User: A tryptophan on a loop of this target, a C40 family peptidase from Mycobacterium, sits among side chains from both halves of an antibody Fv. What surrounds it?

Target: MPPGRGGQAVQAALSKLGRPYVWGAKGPSAFDCSGLTGWAWRQAGVQLGPDTYTQVNQGVAVPPGEVRAGDLIFPKASYDGRGPGHVMLAISSTQVVHAPQTGDVVRIAPMPPGFIARRPVAT

Starting Fv: VH: EVQLVQSGAEVKKPGESLKISCKGSGYDVTKYAIGWVRQMPGKGLEWMGIIDLKHSVTRYSPSFQGQVTISADKSISTAYLQWSSLKASDTAMYYCARMVNISYRNVYFDYWGQGTLVTVSS VL: QSVLTQPPSVSGAPGQRVTISCTGSSSLNLDRVYVHWYQQLPGTAPKLLIYGDNKRASGVPDRFSGSKSGTSASLAITGLQSEDEADYYCQSVLFSEKVIVFGGGTKLTVL

This is the structural model for those sequences.
Amino acid sequence: MPPGRGGQAVQAALSKLGRPYVWGAKGPSAFDCSGLTGWAWRQAGVQLGPDTYTQVNQGVAVPPGEVRAGDLIFPKASYDGRGPGHVMLAISSTQVVHAPQTGDVVRIAPMPPGFIARRPVAT
Amino acid sequence: EVQLVQSGAEVKKPGESLKISCKGSGYDVTKYAIGWVRQMPGKGLEWMGIIDLKHSVTRYSPSFQGQVTISADKSISTAYLQWSSLKASDTAMYYCARMVNISYRNVYFDYWGQGTLVTVSS
Amino acid sequence: QSVLTQPPSVSGAPGQRVTISCTGSSSLNLDRVYVHWYQQLPGTAPKLLIYGDNKRASGVPDRFSGSKSGTSASLAITGLQSEDEADYYCQSVLFSEKVIVFGGGTKLTVL
């Protein structure tokens, strides 16, 4: 069964595990956090805004208990009074994939304990 | 103490190649990108690009893409700025600087090298 | 011209207060980004002075302060001293292109 657009975005992001984090990078060889989510969703035919402050307003709001593959996850701990400083891509209700910071790589991590979630495409 | 030490001043002719260096010490160089900044005589600061020394991944300012090569050798904690064919308009002071990346919208340069003066004249 | 606009020069007498403005173009809303400031003394490399809009770098005297309101950021220097004579640059990011941008610089003259 072909994956939905969220599943396609996740498959794309997972194909980039181990690629370096670089500020301002949008793929395919290196990513920052919103560069990874933007690139992944573009592989599923959806264009996201260029940064976390735009992406946090795209699509529909998702209650934390309804998170599924492809949802954008904005950790509350990353908010700086102007908006989120970080974005991740949900693999499942318990795991994300993201490009975390300088010196690190695209990797899988646990779902953060507090977050805002957005679904770019209501499917 | 964080230090960025650049190679010495250069006097060159148009068409010659040049590679200048920036060696970091006193910190974990794999945790920070190094930026290159040009200052033409009597002018302001211009960001040229950044490099992640750990992975040698470079991003260029659009104004400098294709004009210079930024590279690194992490085994000696060194970033490089290189021209294949210098022009008189490349005459400038070139600084390297350590980039602090707090978030997408919050990046700045906390330590700077002393600068390398490049003079290109016939 | 520059995405960040600064006056080319400002001047003040010793002991006075001066301010240096940094205004974003239509393509850069400073309210959505952080502004940083650098001091470049004559013949020297730039030095970080203020970061994150209003935080002083290590060793910077309290008489230097940063602020930001709307689309404009400001560096204030009180108790002006002759050694403050320098070029001052604001810096931020143009987030739509994810590029680092400097203001055009302001030459401060102490009279």
């Amino acid at each position: 069964m072909p994956p939905g657009r969220g599943g396609q975005a996740v498959q794309a992001a997972l194909s980039k595990l181990g690629r370096p984090y670089v500020w301002g990078a949008k793929g395919p060889s290196a990513f920052d956090c919103s560069g990874l989510t933007g690139w992944a969703w573009r592989q599923a035919g959806v264009q996201l805004g260029p940064d976390t402050y735009t992406q946090v307003n795209q699509g529909v709001a998702v209650p934390p208990g309804e998170v599924r593959a492809g949802d954008l996850i904005f950790p509350k701990a990353s908010y700086d009074g102007r908006g989120p400083g970080h974005v991740m891509l949900a693999i499942s209700s318990t795991q994300v994939v993201h490009a975390p910071q300088t010196g690190d790589v695209v990797r899988i991590a646990p779902m953060p304990p507090g977050f805002i979630a957005r679904r770019p495409v209501a499917t | 103490e964080v230090q960025l030490v650049q190679s010495g001043a250069e006097v060159k002719k148009p068409g010659e190649s040049l590679k200048i260096s920036c060696k970091g010490s006193g910190y974990d160089v794999t945790k920070y990108a190094i930026g290159w900044v040009r200052q033409m005589p009597g002018k302001g600061l211009e960001w040229m690009g950044i490099i992640d020394l750990k992975h040698s991944v470079t991003r260029y300012s659009p104004s400098f893409q294709g004009q210079v090569t930024i590279s690194a050798d992490k085994s000696i904690s060194t970033a490089y700025l290189q021209w294949s064919s210098l022009k008189a308009s490349d005459t400038a002071m070139y600084y390297c600087a350590r980039m602090v990346n707090i978030s997408y919208r919050n990046v700045y340069f906390d330590y700077w090298g002393q600068g390398t003066l490049v003079t290109v004249s016939s | 011209q520059s995405v960040l606009t600064q006056p080319p020069s400002v001047s003040g007498a010793p002991g006075q207060r001066v301010t240096i403005s940094c205004t974003g173009s239509s393509s850069l809303n400073l309210d959505r980004v952080y502004v940083h400031w650098y001091q470049q003394l004559p013949g020297t490399a730039p030095k970080l002075l203020i970061y994150g809009d209003n935080k002083r770098a290590s060793g910077v005297p309290d008489r230097f302060s940063g602020s930001k309101s709307g689309t404009s950021a400001s560096l204030a220097i009180t108790g002006l001293q002759s050694e403050d004579e320098a070029d001052y640059y604001c810096q931020s990011v143009l987030f739509s292109e994810k590029v680092i941008v400097f203001g055009g610089g302001t030459k401060l003259t102490v009279l």

Expert: That is target W23, enclosed by heavy I50, M99, N101 and V107 and light V93 and I100. Nothing here is measured: structures and outcomes alike are computed predictions. Numbering is sequential along each chain. Binder residues are marked heavy or light, and the rest belong to the target.

User: The first trial is heavy Y104->E in CDR-H3. The tyrosine lies against D32, C33 and T52 and hydrogen-bonds to the backbone of C33 and S34. How would this variant fare against the start?

Expert: Likely far better, so it becomes the baseline, the best design so far, on which further substitutions are made. The glutamate keeps a main-chain bond to W23 and hydrogen-bonds to S34 and the T52 backbone. A compact acceptor seems to suit these helical residues, despite the like charge of D32 nearby.

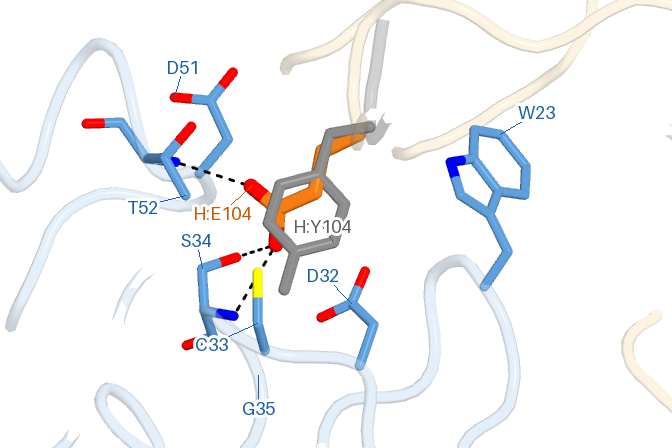
Heavy Y104->E, with the old side chain gray, the new one orange, and target residues including D32, S34 and T52 blue. Dashes in these pictures mark polar contacts in a single prediction; the text follows the consensus of the predictions, so the two can differ.

User: Heavy E104->Y + light Y34->D replaces that glutamate and a CDR-L1 tyrosine touching D80 and R82. Does the variant hold on as well?

Expert: No, it is predicted to hold far less well. Light D34 forms a salt bridge with R82 but leaves D80, while heavy Y104 lacks the bonds to S34 and T52. Undoing the earlier gain could explain this, so the aspartate's own effect is unclear.

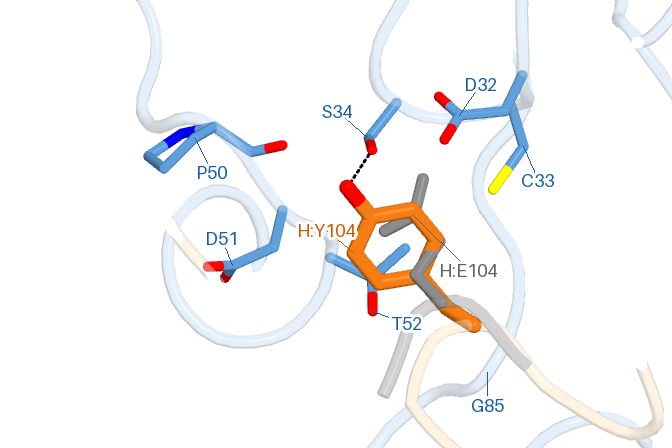
Heavy E104->Y near S34, D51, T52 and G85.

User: Does light Y34->F, which removes the hydroxyl bonded to D80, weaken binding?

Expert: No, predicted binding looks unaffected, and the baseline stays. The ring still rests on D80, suggesting that the hydrogen bond adds little.

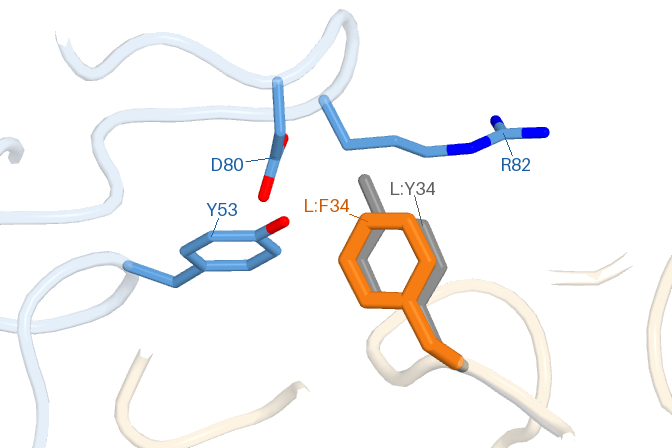
Light Y34->F beside Y53, D80 and R82.

User: How would heavy E104->K fare, reversing the charge that sits against S34 and T52?

Expert: Likely far worse than the baseline. Lysine pairs with D32 and bonds to S34 and the P50 backbone, but loses the T52 backbone. The pocket apparently prefers an acceptor, and a new salt bridge does not compensate.

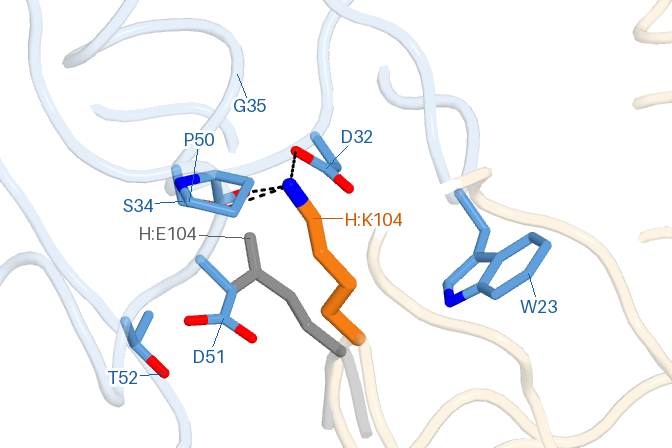
Heavy E104->K among D32, S34, P50 and T52.

User: In the baseline, light F95 of CDR-L3 only grazes P50, D51 and T54. Does light F95->L hold on as well?

Expert: Yes, and better in the prediction, so it is carried forward. Leucine settles against D51. Elsewhere, heavy N101 gains a bond to T102, and heavy R105 bonds to T52 and switches its salt bridge from D51 to D80. The smaller side chain may let the neighbouring loop seat better.

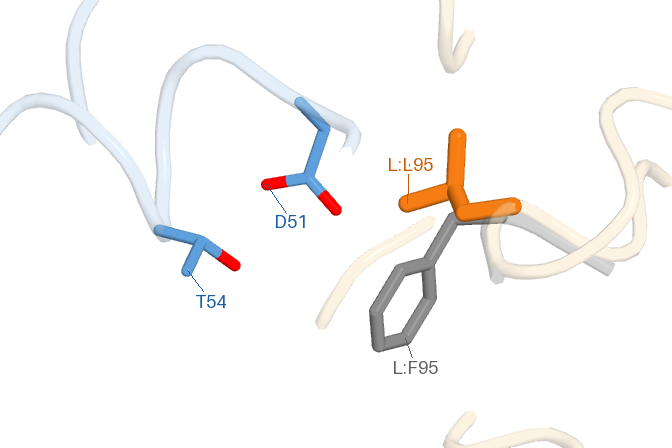
Light F95->L beside D51 and T54.

User: Heavy Y32->G + light S96->D changes a CDR-H1 residue that brushes T102 and a CDR-L3 residue that brushes K26. Does it weaken binding?

Expert: Yes, it is predicted to, and the pair is dropped. Light D96 makes a main-chain bond to K26 but brings its charge near D51, and heavy R105 returns from D80 to D51. Repulsion or a loop loosened by glycine could be responsible.

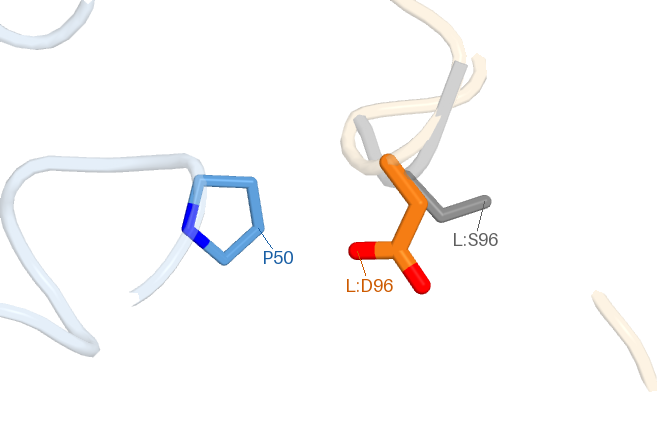
Light S96->D near P50.

User: Heavy N101 bonds to Y21 and T102, and both it and light V93 touch W23. How would heavy N101->F + light V93->M compare?

Expert: Likely worse than the baseline. Both new residues touch W23, and the phenylalanine also meets Y21 and target Q101, but the asparagine's hydrogen bonds vanish. Lost polar pairing or crowding around the tryptophan may be the cost, and the trial cannot separate them.

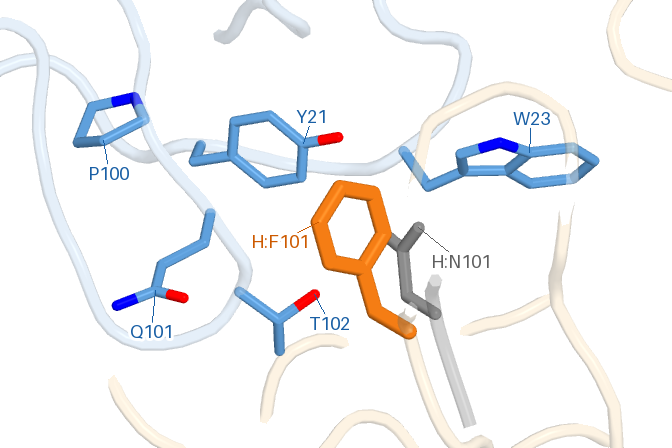
Heavy N101->F among target Y21, W23, Q101 and T102.

User: Next is heavy R105->H + light K98->Y. The arginine contacts T52, Y53, D80 and P84, while the CDR-L3 lysine pairs with D32 and contacts G24, K26, S34 and P50. Is the hold as good?

Expert: Yes, and the computed hold is even better, so both join the baseline. Histidine bonds to D51 and rests on Y53. Tyrosine lies across W23, G24, K26 and P50, bonding to K26 and the P50 backbone. Heavy E104 also gains a salt bridge with K26, perhaps helped by the departure of the binder's lysine. Neither substitution can be credited alone.

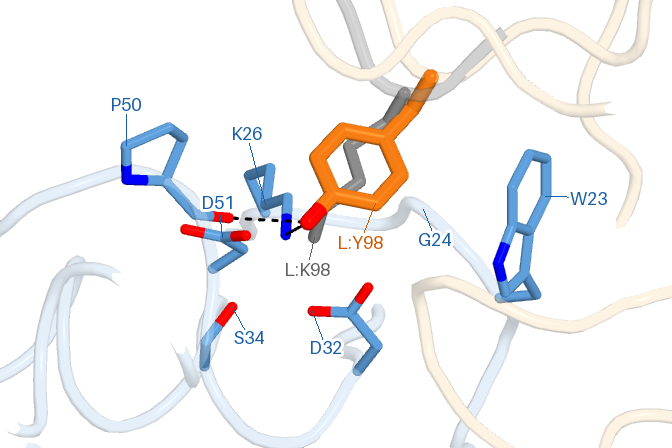
Light K98->Y among W23, G24, K26, D32 and P50.

User: On this baseline, light Y34 still bonds to D80 and leans on R82. Does light Y34->F weaken binding here?

Expert: No, modelled binding again looks unchanged, and tyrosine stays. Phenylalanine touches both D80 and R82, so the ring appears sufficient.

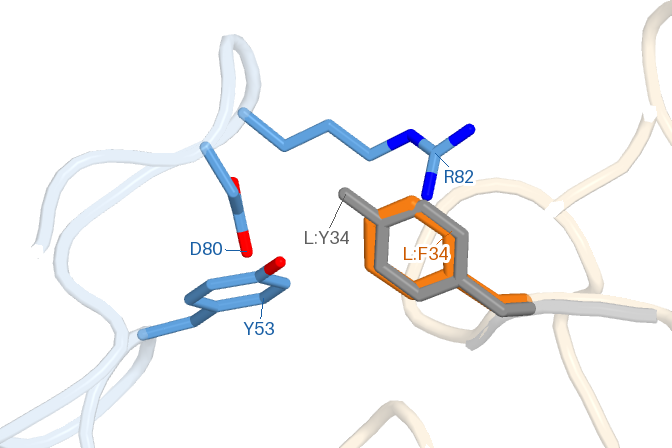
Light Y34->F with Y53, D80 and R82.

User: How would heavy E104->Y + heavy H105->R fare? The glutamate now bonds to K26, S34 and T52, and the histidine to D51.

Expert: Likely far worse than the baseline. Tyrosine bonds to T52 and the Y53 backbone but gives up K26 and S34, while arginine trades D51 for D80. Given the earlier trials, losing the glutamate is the likelier cause.

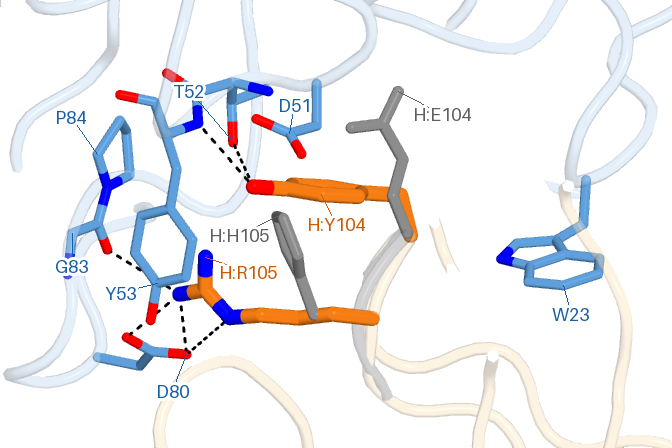
Heavy E104->Y + heavy H105->R near D51, T52, Y53 and D80.

User: Does heavy E104->Y alone, in that same pocket, hold on as well as the baseline?

Expert: No, it is expected to hold far less well. The ring contacts D32 and D51 and bonds to the P50 backbone, but the links to K26, S34 and T52 disappear. Heavy H105 also loses its D51 bond, and light Y98 leaves W23. This substitution suffices for a large loss, possibly because its bulk also disturbs its neighbours.

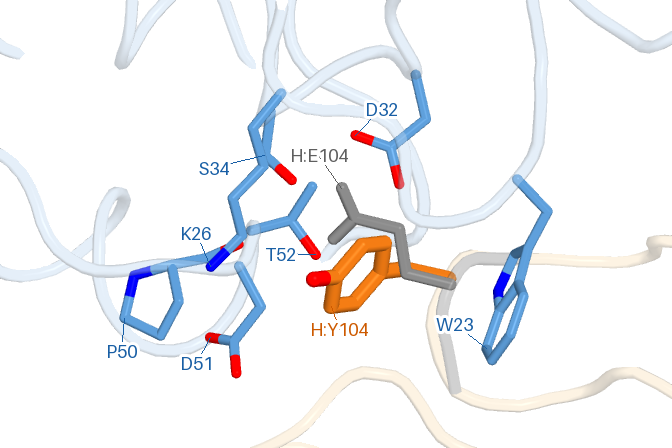
Heavy E104->Y among K26, D32, S34, P50 and T52.

User: Heavy K54 in CDR-H2 rests on G103 and bonds to its backbone. Does heavy K54->N weaken binding?

Expert: No, predicted binding is about level, and the baseline stands. Asparagine keeps that bond, so a positive charge seems unnecessary here.

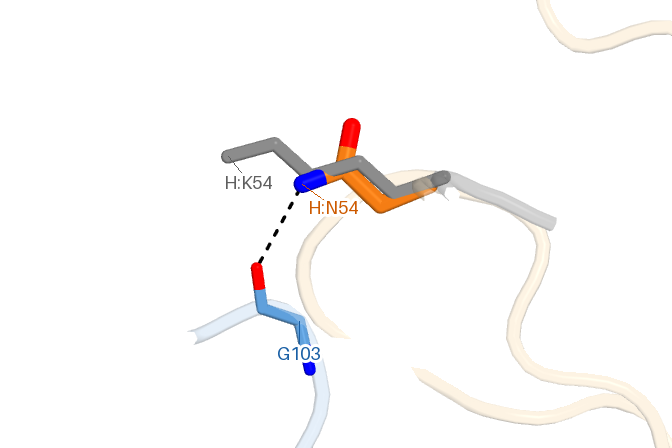
Heavy K54->N beside G103.

User: Nearby, heavy D52 only skims P20 and Y21. How would heavy D52->S fare?

Expert: Likely on par with the baseline, and it is not kept. Serine just reaches V22, and heavy K54 loses its bond to G103, which suggests that bond is dispensable.

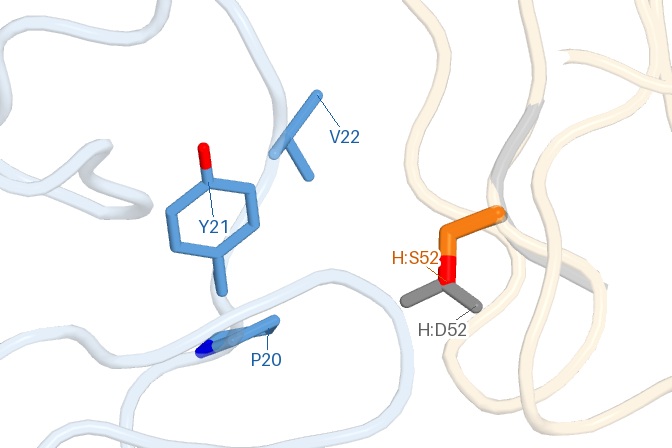
Heavy D52->S near P20, Y21 and V22.

User: Heavy I50 touches W23, while light R32 in CDR-L1 pairs with D51, lies on Y53 and bonds to T54. Does heavy I50->M + light R32->N hold on as well?

Expert: Yes, just as well by prediction, leaving the baseline unchanged. Methionine maintains contact with W23, though heavy M99 loses it, and asparagine scarcely reaches Y53. The contacts do not explain why these losses cost so little.

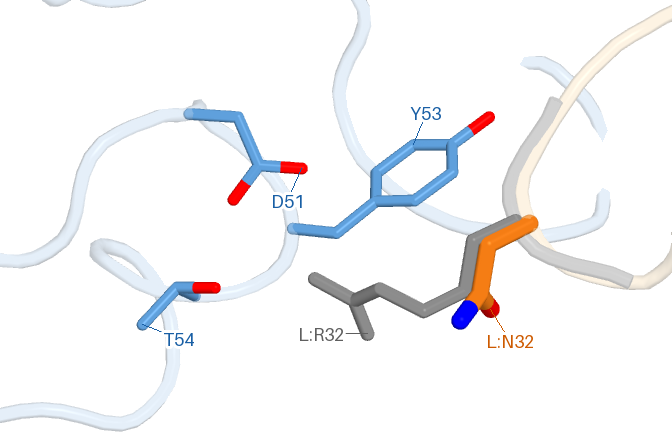
Light R32->N beside D51, Y53 and T54.

User: Does light V99->L, at a CDR-L3 position on the fringe of W23, weaken binding?

Expert: No, computed binding looks the same, and valine stays. Leucine is equally peripheral, so its extra carbon probably buries little.

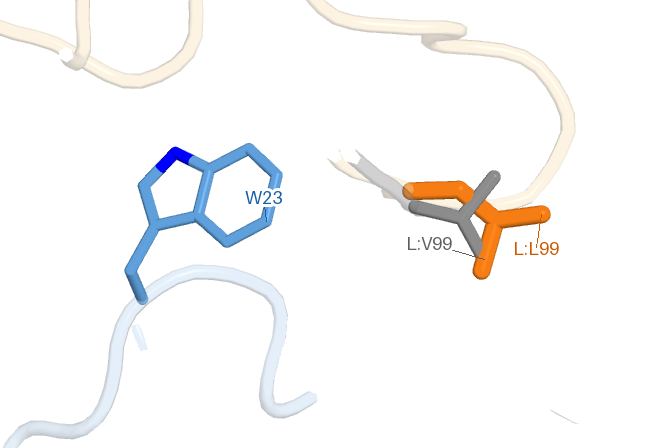
Light V99->L near W23.

User: How would heavy T30->N fare, where the CDR-H1 threonine hardly meets G103?

Expert: Likely level with the baseline, which is retained. Asparagine only grazes T102 and G103, presumably too lightly to matter.

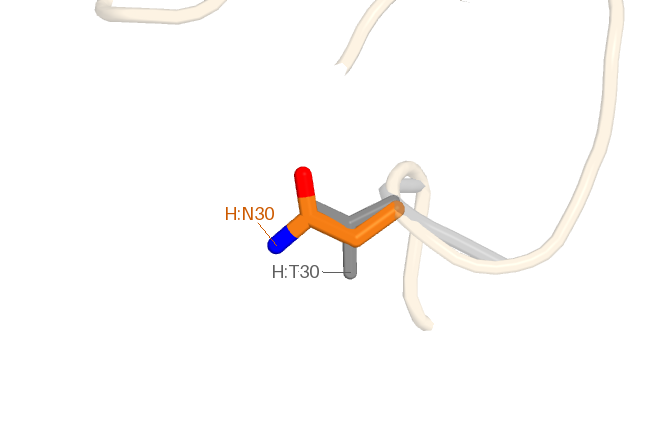
Heavy T30->N, with no target residue close enough to draw.

User: Heavy N101->Q + heavy H105->R alters the asparagine bonded to Y21 and T102 and the histidine bonded to D51. Does it hold on as well?

Expert: No, the predicted hold is far weaker. Glutamine keeps the asparagine's partners, while arginine leaves D51 and bonds to T52 and the P84 backbone. Heavy E104 loses its salt bridge with K26 and sits near the like charge of D51. Longer neighbours may unsettle the glutamate, though neither substitution is isolated.

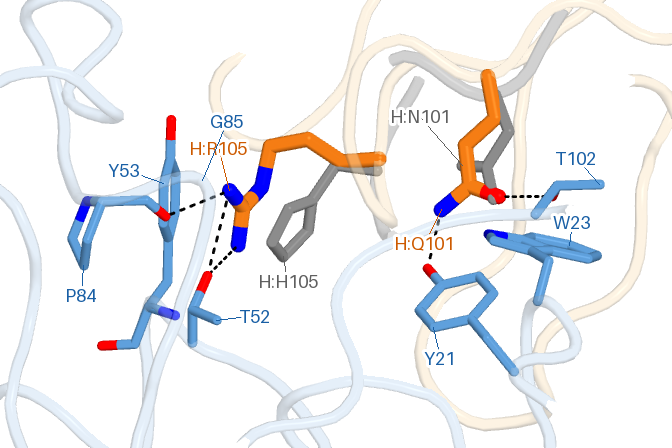
Heavy N101->Q + heavy H105->R among Y21, W23, T52, Y53, P84 and T102.

User: Which design comes out best overall?

Expert: The one carrying heavy Y104->E + heavy R105->H + light F95->L + light K98->Y. It is predicted to bind far better than the start, with a confidently modelled interface.

Its sequence: VH: EVQLVQSGAEVKKPGESLKISCKGSGYDVTKYAIGWVRQMPGKGLEWMGIIDLKHSVTRYSPSFQGQVTISADKSISTAYLQWSSLKASDTAMYYCARMVNISEHNVYFDYWGQGTLVTVSS VL: QSVLTQPPSVSGAPGQRVTISCTGSSSLNLDRVYVHWYQQLPGTAPKLLIYGDNKRASGVPDRFSGSKSGTSASLAITGLQSEDEADYYCQSVLLSEYVIVFGGGTKLTVL

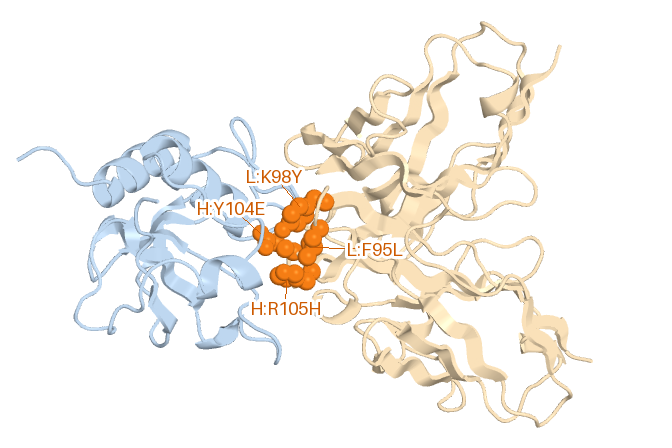
The whole final complex, with the target pale blue, the binder pale orange and side chains that differ from the start as orange spheres.

User: What does this target want from a binder?

Expert: Above all, the predictions favor glutamate at heavy 104, reaching K26, S34 and the T52 backbone, with tyrosine and lysine both to be avoided. They favor leucine over phenylalanine at light 95, beside D51. They also favor the pairing of histidine at heavy 105, against D51 and Y53, with tyrosine at light 98, which joins the largely hydrophobic enclosure of W23.

The small polar asparagine at heavy 101 looks safest kept, although larger residues there lose only as parts of pairs. The same caution applies to glycine at heavy 32 with aspartate at light 96. Light 34 accepts either tyrosine or phenylalanine, and the substitutions tried at heavy 30, 50, 52 and 54 and light 32 and 99 make little predicted difference.